# Varying a nanobody against valyl-tRNA synthetase

Target, from Pseudomonas valyl-tRNA synthetase: MKIKMASVVLAGASLITCTNAWSWYMKGETVRFSAQEWSYCKAGATDAAAIMYSRQMGTPLEYPYDAYTDTHKKMRAKFIEMAEGYPIESTKEKKMEVAEKFTADMQRGCLMYLKAVQPESFAE

Starting nanobody: EVQLLESGGGEVQPGGSLRLSCAASGFTSESDVMSWYRQAPGKQREWVSTILTGTYSFYAESVKGRFTISRDNAKNTLYLQMSSLRAEDTAVYYCAKYRIKIDLEGGEIHLSDYWGQGTLVTVKP

Predicted structure:
Amino acid sequence: MKIKMASVVLAGASLITCTNAWSWYMKGETVRFSAQEWSYCKAGATDAAAIMYSRQMGTPLEYPYDAYTDTHKKMRAKFIEMAEGYPIESTKEKKMEVAEKFTADMQRGCLMYLKAVQPESFAE
Amino acid sequence: EVQLLESGGGEVQPGGSLRLSCAASGFTSESDVMSWYRQAPGKQREWVSTILTGTYSFYAESVKGRFTISRDNAKNTLYLQMSSLRAEDTAVYYCAKYRIKIDLEGGEIHLSDYWGQGTLVTVKP
Repeated sequence: MKIKMASVVLAGASLITCTNAWSWYMKGETVRFSAQEWSYCKAGATDAAAIMYSRQMGTPLEYPYDAYTDTHKKMRAKFIEMAEGYPIESTKEKKMEVAEKFTADMQRGCLMYLKAVQPESFAE
Repeated sequence: EVQLLESGGGEVQPGGSLRLSCAASGFTSESDVMSWYRQAPGKQREWVSTILTGTYSFYAESVKGRFTISRDNAKNTLYLQMSSLRAEDTAVYYCAKYRIKIDLEGGEIHLSDYWGQGTLVTVKP
């Protein structure tokens, strides 16, 4: 329909628009998180696994790469608090099961938080 | 089928308190995520609070410290305790329930959501 003369300027406007690296979008019924959002919650899941493993095994919790940002350290503190709501299991098999459940629960919580507070990229 | 019914709305003076309830019926799971949203007249619906299992909860900055979300899994009921209410809290409050599956390969969540019809909260000027 339209002859593309002003499109050079409008294409410049399109080229000016940058998506926020902290934004998610809908693909049907699926929420797609950005690489930064996903990486953030995967780092959290790694911390969650270490936290619950330490609790279940009675071993000291150590952070071999404690170069995380203040935001990650706040999420870690939240996960330590949440871990107290999970029982210490009696067998190694059940200890590993609760650690896997805790890790999944904390990752799910992280992703749902991002969906709640970060902008949707394709919303009109 | 999942159905959600909110209750507890009404009129309140500034600084007052209200407790909202959301009764869920149909198939429910402790792993389901529940949230409160609100929509003020002429505005987009905004997120208020979310609770996962147990006491893992988080809040929008505008309500942090004033609102408390909780759930009773035995009664399939979600609560929102609101205190220190302000005129800007006037809105229809909606209960939402999410069933979530994470795709391990793609950083994706498959989301099934269920919504109630809302309950009106009015904070007098």

The site combines a helical face, including target M82, R108, G109 and M112, with an exposed strand edge along target E29 to F33. The nanobody covers the helices with residues from all three CDRs and framework W47, while CDR3 pairs its backbone with the strand.

Numbering is sequential along each chain, and residues belong to the nanobody unless marked as the target's. All structures and binding effects here are computed, not measured.

## 1. Y56W

Predicted engagement of the target wanes with Y56W. The larger CDR2 ring keeps tyrosine's partners and adds target F79, but S57 loses a backbone hydrogen bond to target K78, and L52 leaves target R108. Tryptophan may displace its neighbours. The starting design remains the current lead.

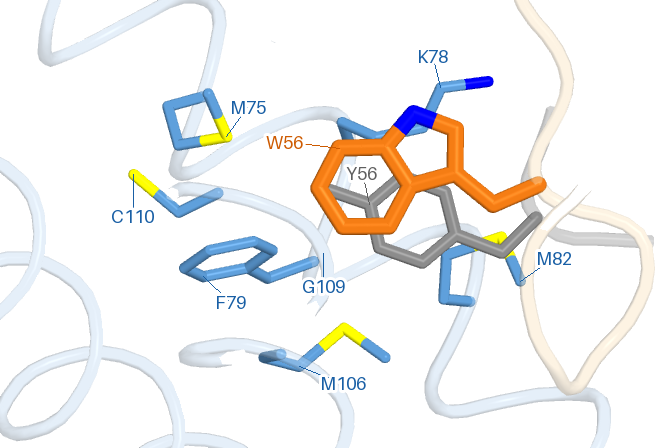
Y56W, with the old side chain gray, the new one orange, and target residues including K78, F79 and M82 blue. Throughout, dashed lines are the polar contacts of just the one model drawn; some don't hold up in repeat predictions, and the text doesn't count them.

## 2. G107Y+E108Q

With G107Y+E108Q, modelled binding rises. In CDR3, Y107 keeps the backbone bond to target F33 and adds packing against target A35 and W38. Q108 trades a salt bridge with target R32 for a hydrogen bond. The added ring plausibly helps, though neither substitution is tested alone. Both carry forward.

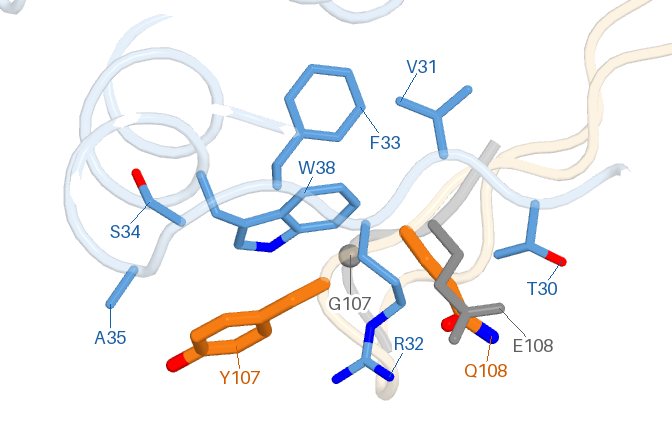
G107Y+E108Q beside target R32, F33, A35 and W38.

## 3. L52V

L52V improves predicted affinity. The shorter CDR2 side chain gives up target R108 but stays against target G109, and neighbouring T53 now meets target D105. A smaller residue may let the loop settle closer to the helix. V52 joins the current lead.

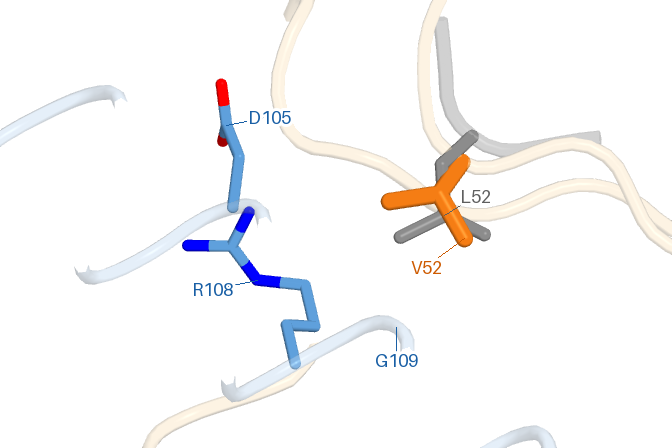
L52V with target D105, R108 and G109.

## 4. V52K

Computed binding after V52K is far weaker. The variant has no reliable placement on the target, so its contacts cannot be read. Valine sits against target G109, where a long, charged lysine probably lacks room and may be repelled by target R108. V52 stays.

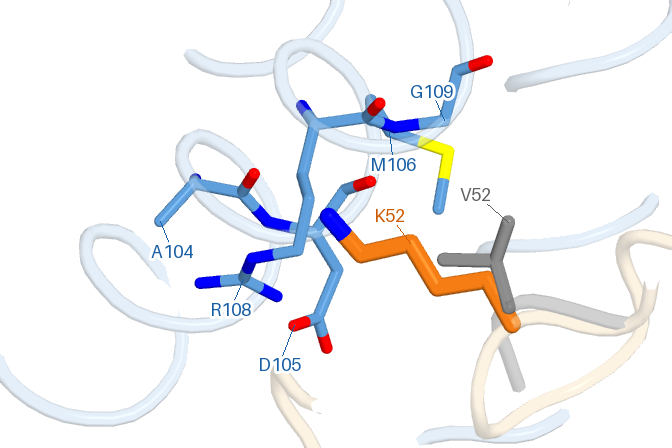
V52K laid onto the earlier pose, near target D105, R108 and G109.

## 5. L104I+L111K

Modelled engagement falls sharply with L104I+L111K. Position 104 loses only glancing contacts. K111, however, gives up leucine's backbone bond to target E29 and its packing against target V31 and M112. Placing a charge on this nonpolar patch is the likelier cause, and neither substitution is kept.

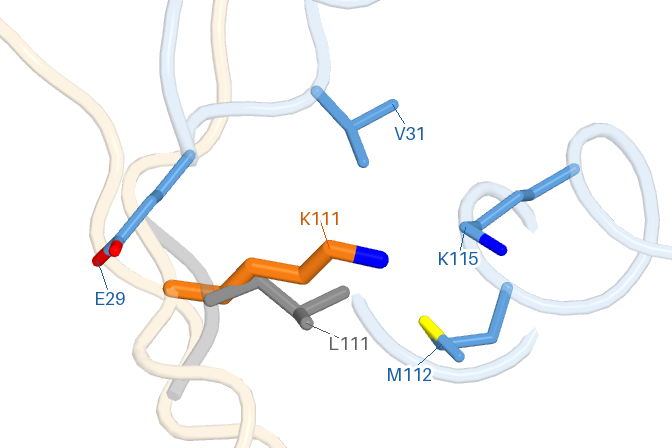
L111K with target E29, V31 and M112.

## 6. S31W+F58E+I100F

With S31W+F58E+I100F, predicted binding drops steeply. W31 finds no stable partner, and F100 adds contact with target L111. In CDR2, E58 gains a salt bridge to target K78 but loses the ring's contact with target M112. That may be a poor trade, though the three effects cannot be separated. All are discarded.

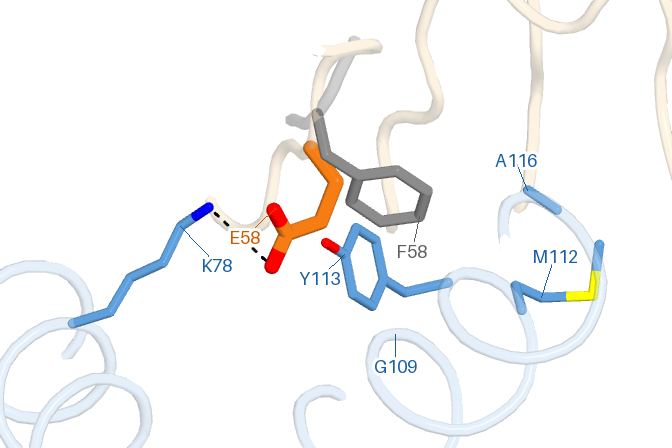
F58E with target K78, M112 and Y113.

## 7. E30Q

E30Q leaves expected affinity about as it is. This CDR1 glutamate only grazes target K101, and glutamine makes no lasting contact, so the charge appears to matter little. The current lead keeps E30.

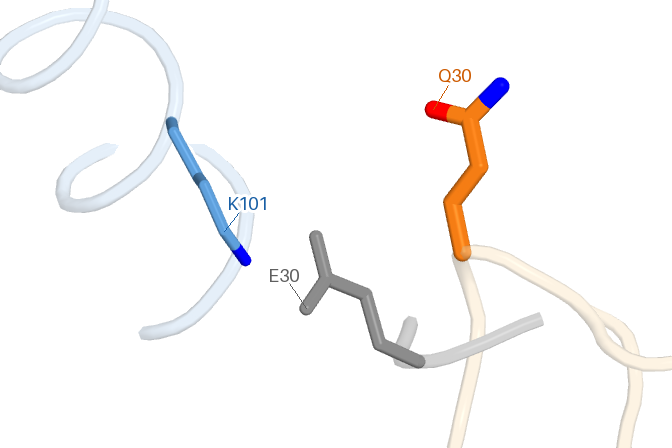
E30Q near target K101.

## 8. E30Y+V33E

Predicted binding after E30Y+V33E is weaker. Y30 has no stable partner. E33 forms a salt bridge with target R108 but loses valine's packing on target M112. Nearby, D32 pairs with target K101 while approaching the like charge of target D105. Lost packing and repulsion may outweigh the new bridges, and the pair is dropped.

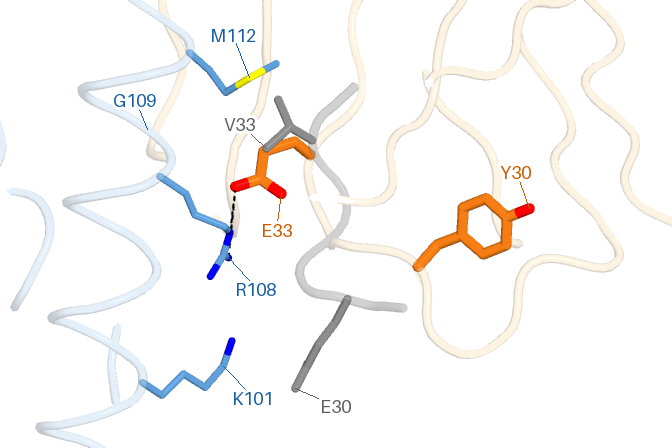
E30Y+V33E with target K101, R108 and M112.

## 9. I100V+Q108E+S112R

Computed engagement persists essentially unchanged with I100V+Q108E+S112R. V100 still rests on target R108 and M112, E108 restores the salt bridge to target R32, and R112 adds one to target E29. Such pairs may barely repay the cost of shedding water. None carries forward.

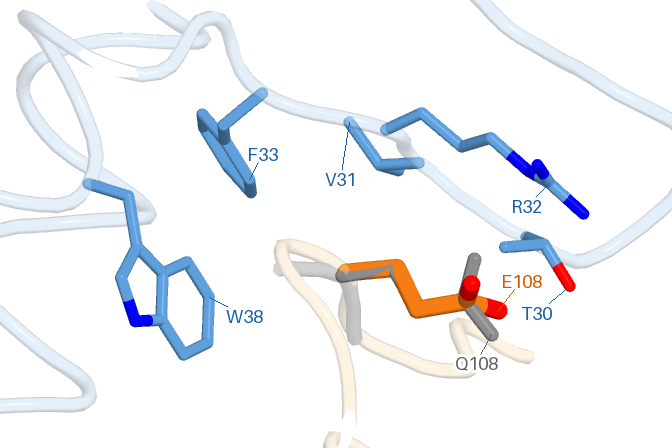
Q108E beside target T30 and R32.

## 10. M34R+I100V+Q108E

With M34R+I100V+Q108E, modelled binding holds steady. Position 34 in CDR1 makes no lasting target contact before or after, and the other two behave as in step 9. Target R32 seems about equally suited by glutamine or glutamate. The current lead stands.

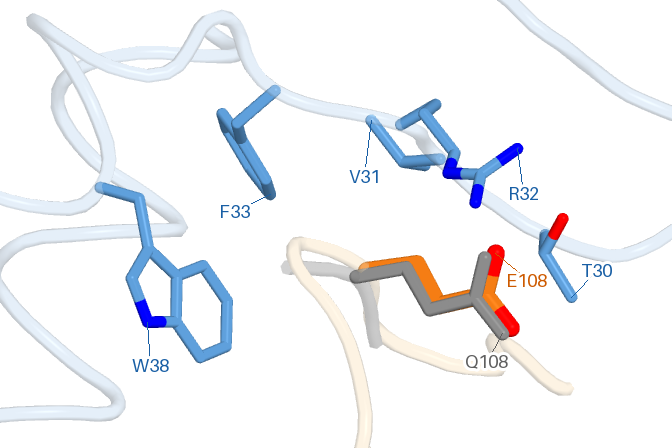
Q108E against the target strand from T30 to F33.

## 11. I109L

I109L leaves predicted affinity roughly level. Leucine preserves the backbone bond to target V31 and the packing on target F33, while exchanging side-chain contact with target V31 for target L111. Either aliphatic shape appears to fit, and I109 is retained.

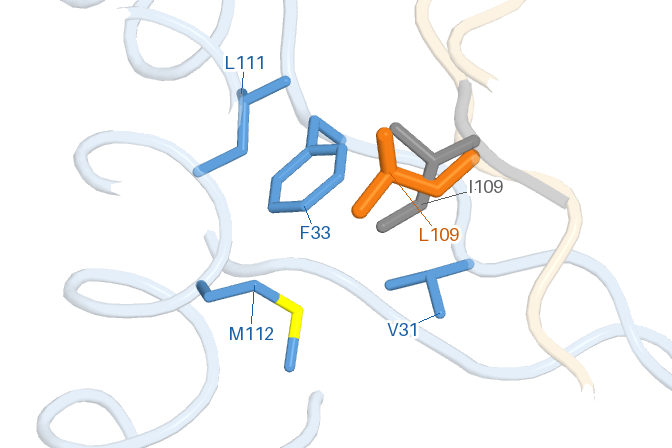
I109L among target V31, F33 and L111.

## 12. I100V+L104D+D113T

Computed binding after I100V+L104D+D113T is stronger. Where leucine only brushes target W38 and Q107, D104 hydrogen-bonds to both and forms a salt bridge with target K42. V100 loses target M112, and position 113 still has no stable partner. The polar network is the likeliest explanation, although D104 is not tested alone. All three enter the current lead.

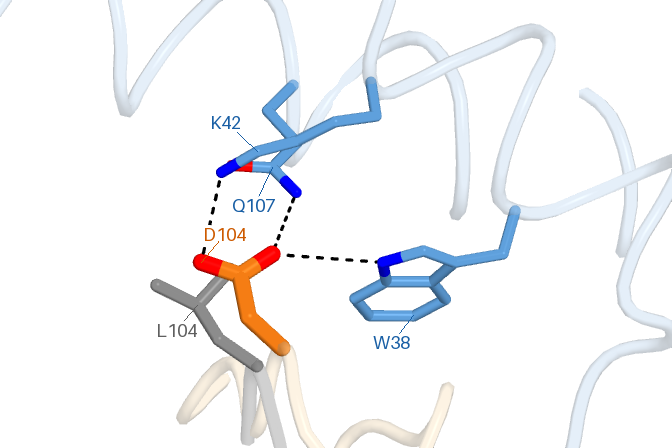
L104D with target W38, K42 and Q107.

## 13. T53S+Q108L

Predicted engagement wanes greatly with T53S+Q108L, and the pose shifts. S53 gains hydrogen bonds to target D105 and R108. L108 leaves target T30 and R32 for the nonpolar patch of target V31, F33, L111 and M112, and I102 loses target W38. Leucine may pull the CDR3 strand out of register by seeking burial. Both are rejected.

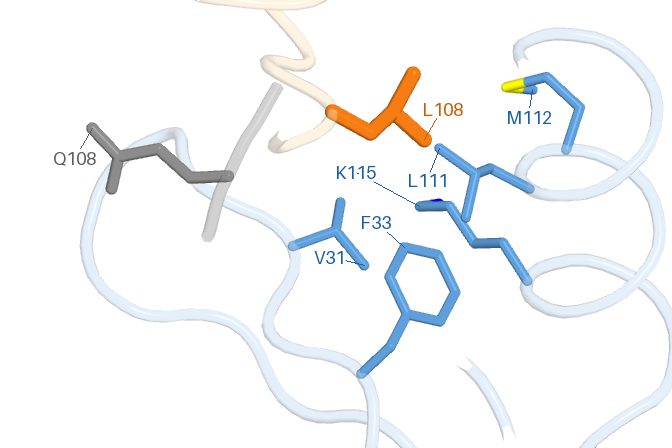
Q108L near target V31, F33 and M112, with the old binder laid onto the new pose.

## 14. V100I+I109R

With V100I+I109R, modelled binding drops heavily. Position 100 still touches target R108, but the pose moves, and the backbone bond at 109 switches from target V31 to target F33. Arginine loses isoleucine's packing on both, suggesting that this patch resists a buried charge. The current lead is unchanged.

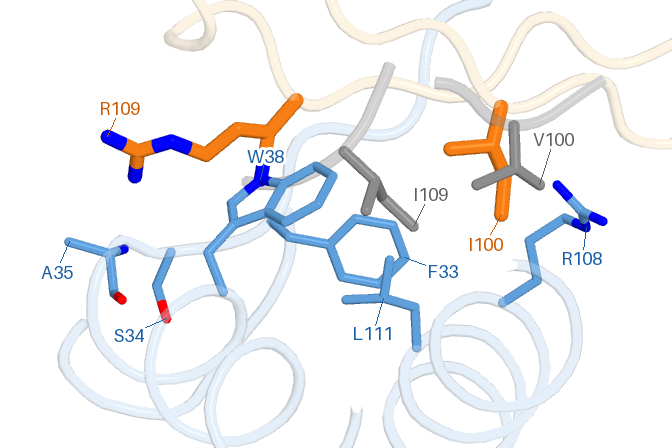
V100I+I109R near target F33, W38 and R108, with the old binder laid onto the new pose.

## 15. G106W

G106W leaves computed affinity about the same. Glycine scarcely reaches target R32, whereas W106 makes a backbone hydrogen bond to it. The large ring finds no packing partner, which may explain why it adds little. G106 stays.

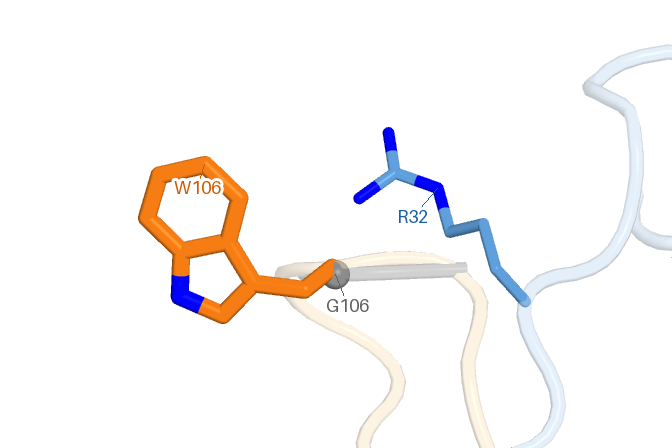
G106W beside target R32.

## 16. Y98L

Expected binding after Y98L is much the same. Tyrosine lies against target M112, while leucine only skims it, so this CDR3 contact seems dispensable. The substitution is not adopted.

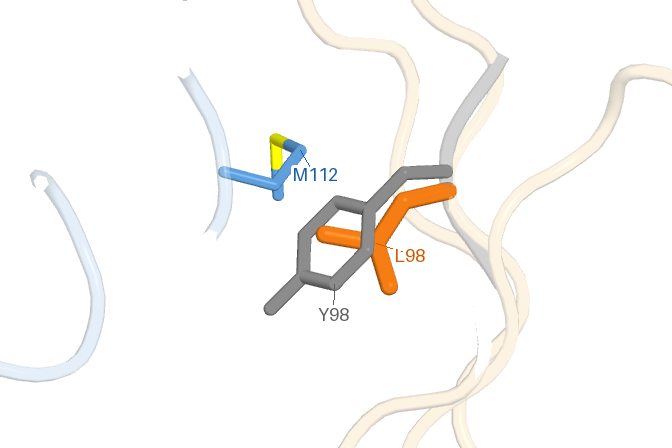
Y98L beside target M112.

## 17. Y56F+I102V+Q108E

Modelled engagement is little changed by Y56F+I102V+Q108E. F56 keeps the ring's packing but loses hydrogen bonds to the backbone of target G109 and C110. V102 retains target W38 while releasing target Q107 and R108, and E108 again bridges to target R32. Unless these effects offset one another, the hydroxyl at 56 contributes little. None is kept.

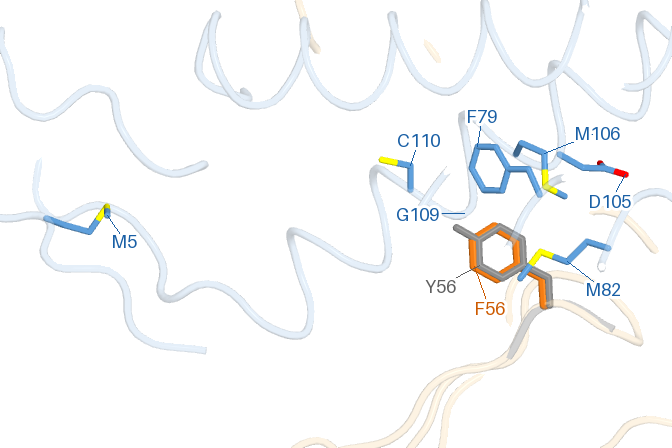
Y56F among target F79, M82, G109 and C110.

## 18. D104T+H110P+L111V

With D104T+H110P+L111V, predicted binding falls steeply. T104 replaces aspartate's network with a backbone hydrogen bond to target K42. P110 moves from target E29 to target T30 and R32, and the backbone bond at 111 slips from target E29 to target V31. Proline suits strands poorly, so both altered pairing and lost polar contacts may contribute. All three are discarded.

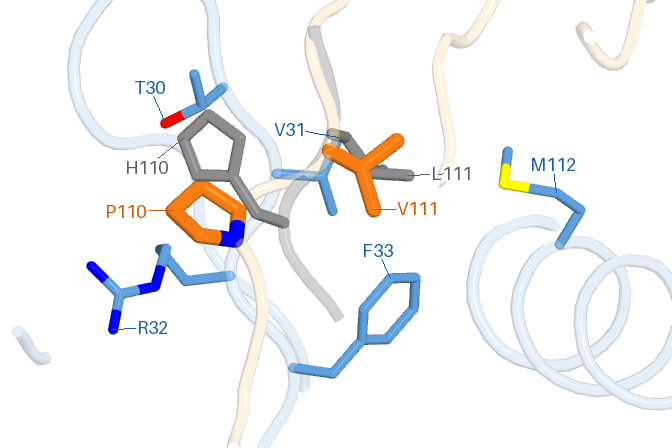
H110P+L111V along target T30 to F33, with the old binder laid onto the new pose.

## The best design and what the target wants

The step 12 design ranks highest, with far better predicted binding than the start. It carries L52V+I100V+L104D+G107Y+E108Q+D113T.

Its sequence: EVQLLESGGGEVQPGGSLRLSCAASGFTSESDVMSWYRQAPGKQREWVSTIVTGTYSFYAESVKGRFTISRDNAKNTLYLQMSSLRAEDTAVYYCAKYRVKIDDEGYQIHLSTYWGQGTLVTVKP

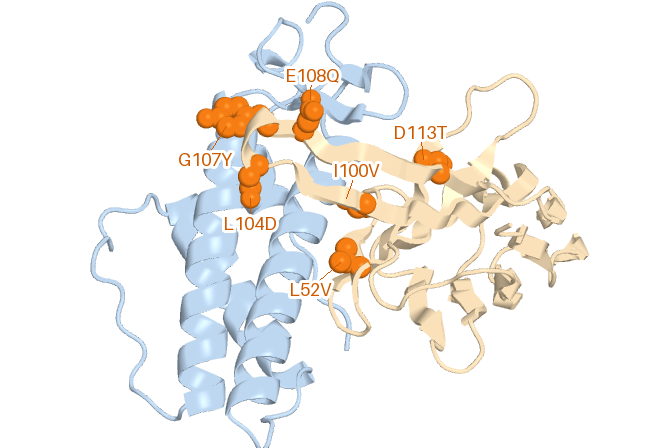
The final complex, with the target pale blue, the nanobody pale orange, and side chains that differ from the start as orange spheres.

On the helical face, the predictions favor a compact nonpolar residue at 52 against target G109, and tyrosine or phenylalanine over tryptophan at 56. They also appear to favor hydrophobic V33 and F58 around target M112.

Along the strand, they favor CDR3 backbone pairing through 107, 109 and 111, with an aromatic at 107 beside target W38, glutamine or glutamate at 108 facing target R32, isoleucine or leucine at 109, and leucine at 111. Aspartate at 104 complements target W38, K42 and Q107. Several of these preferences are inferred from combined substitutions.

The predictions disfavor variants that put charge at the nonpolar positions 33, 52, 58, 109 or 111, even when a salt bridge forms. They also disfavor those whose strand pairing slips, as it does in the variants carrying leucine at 108 or proline at 110.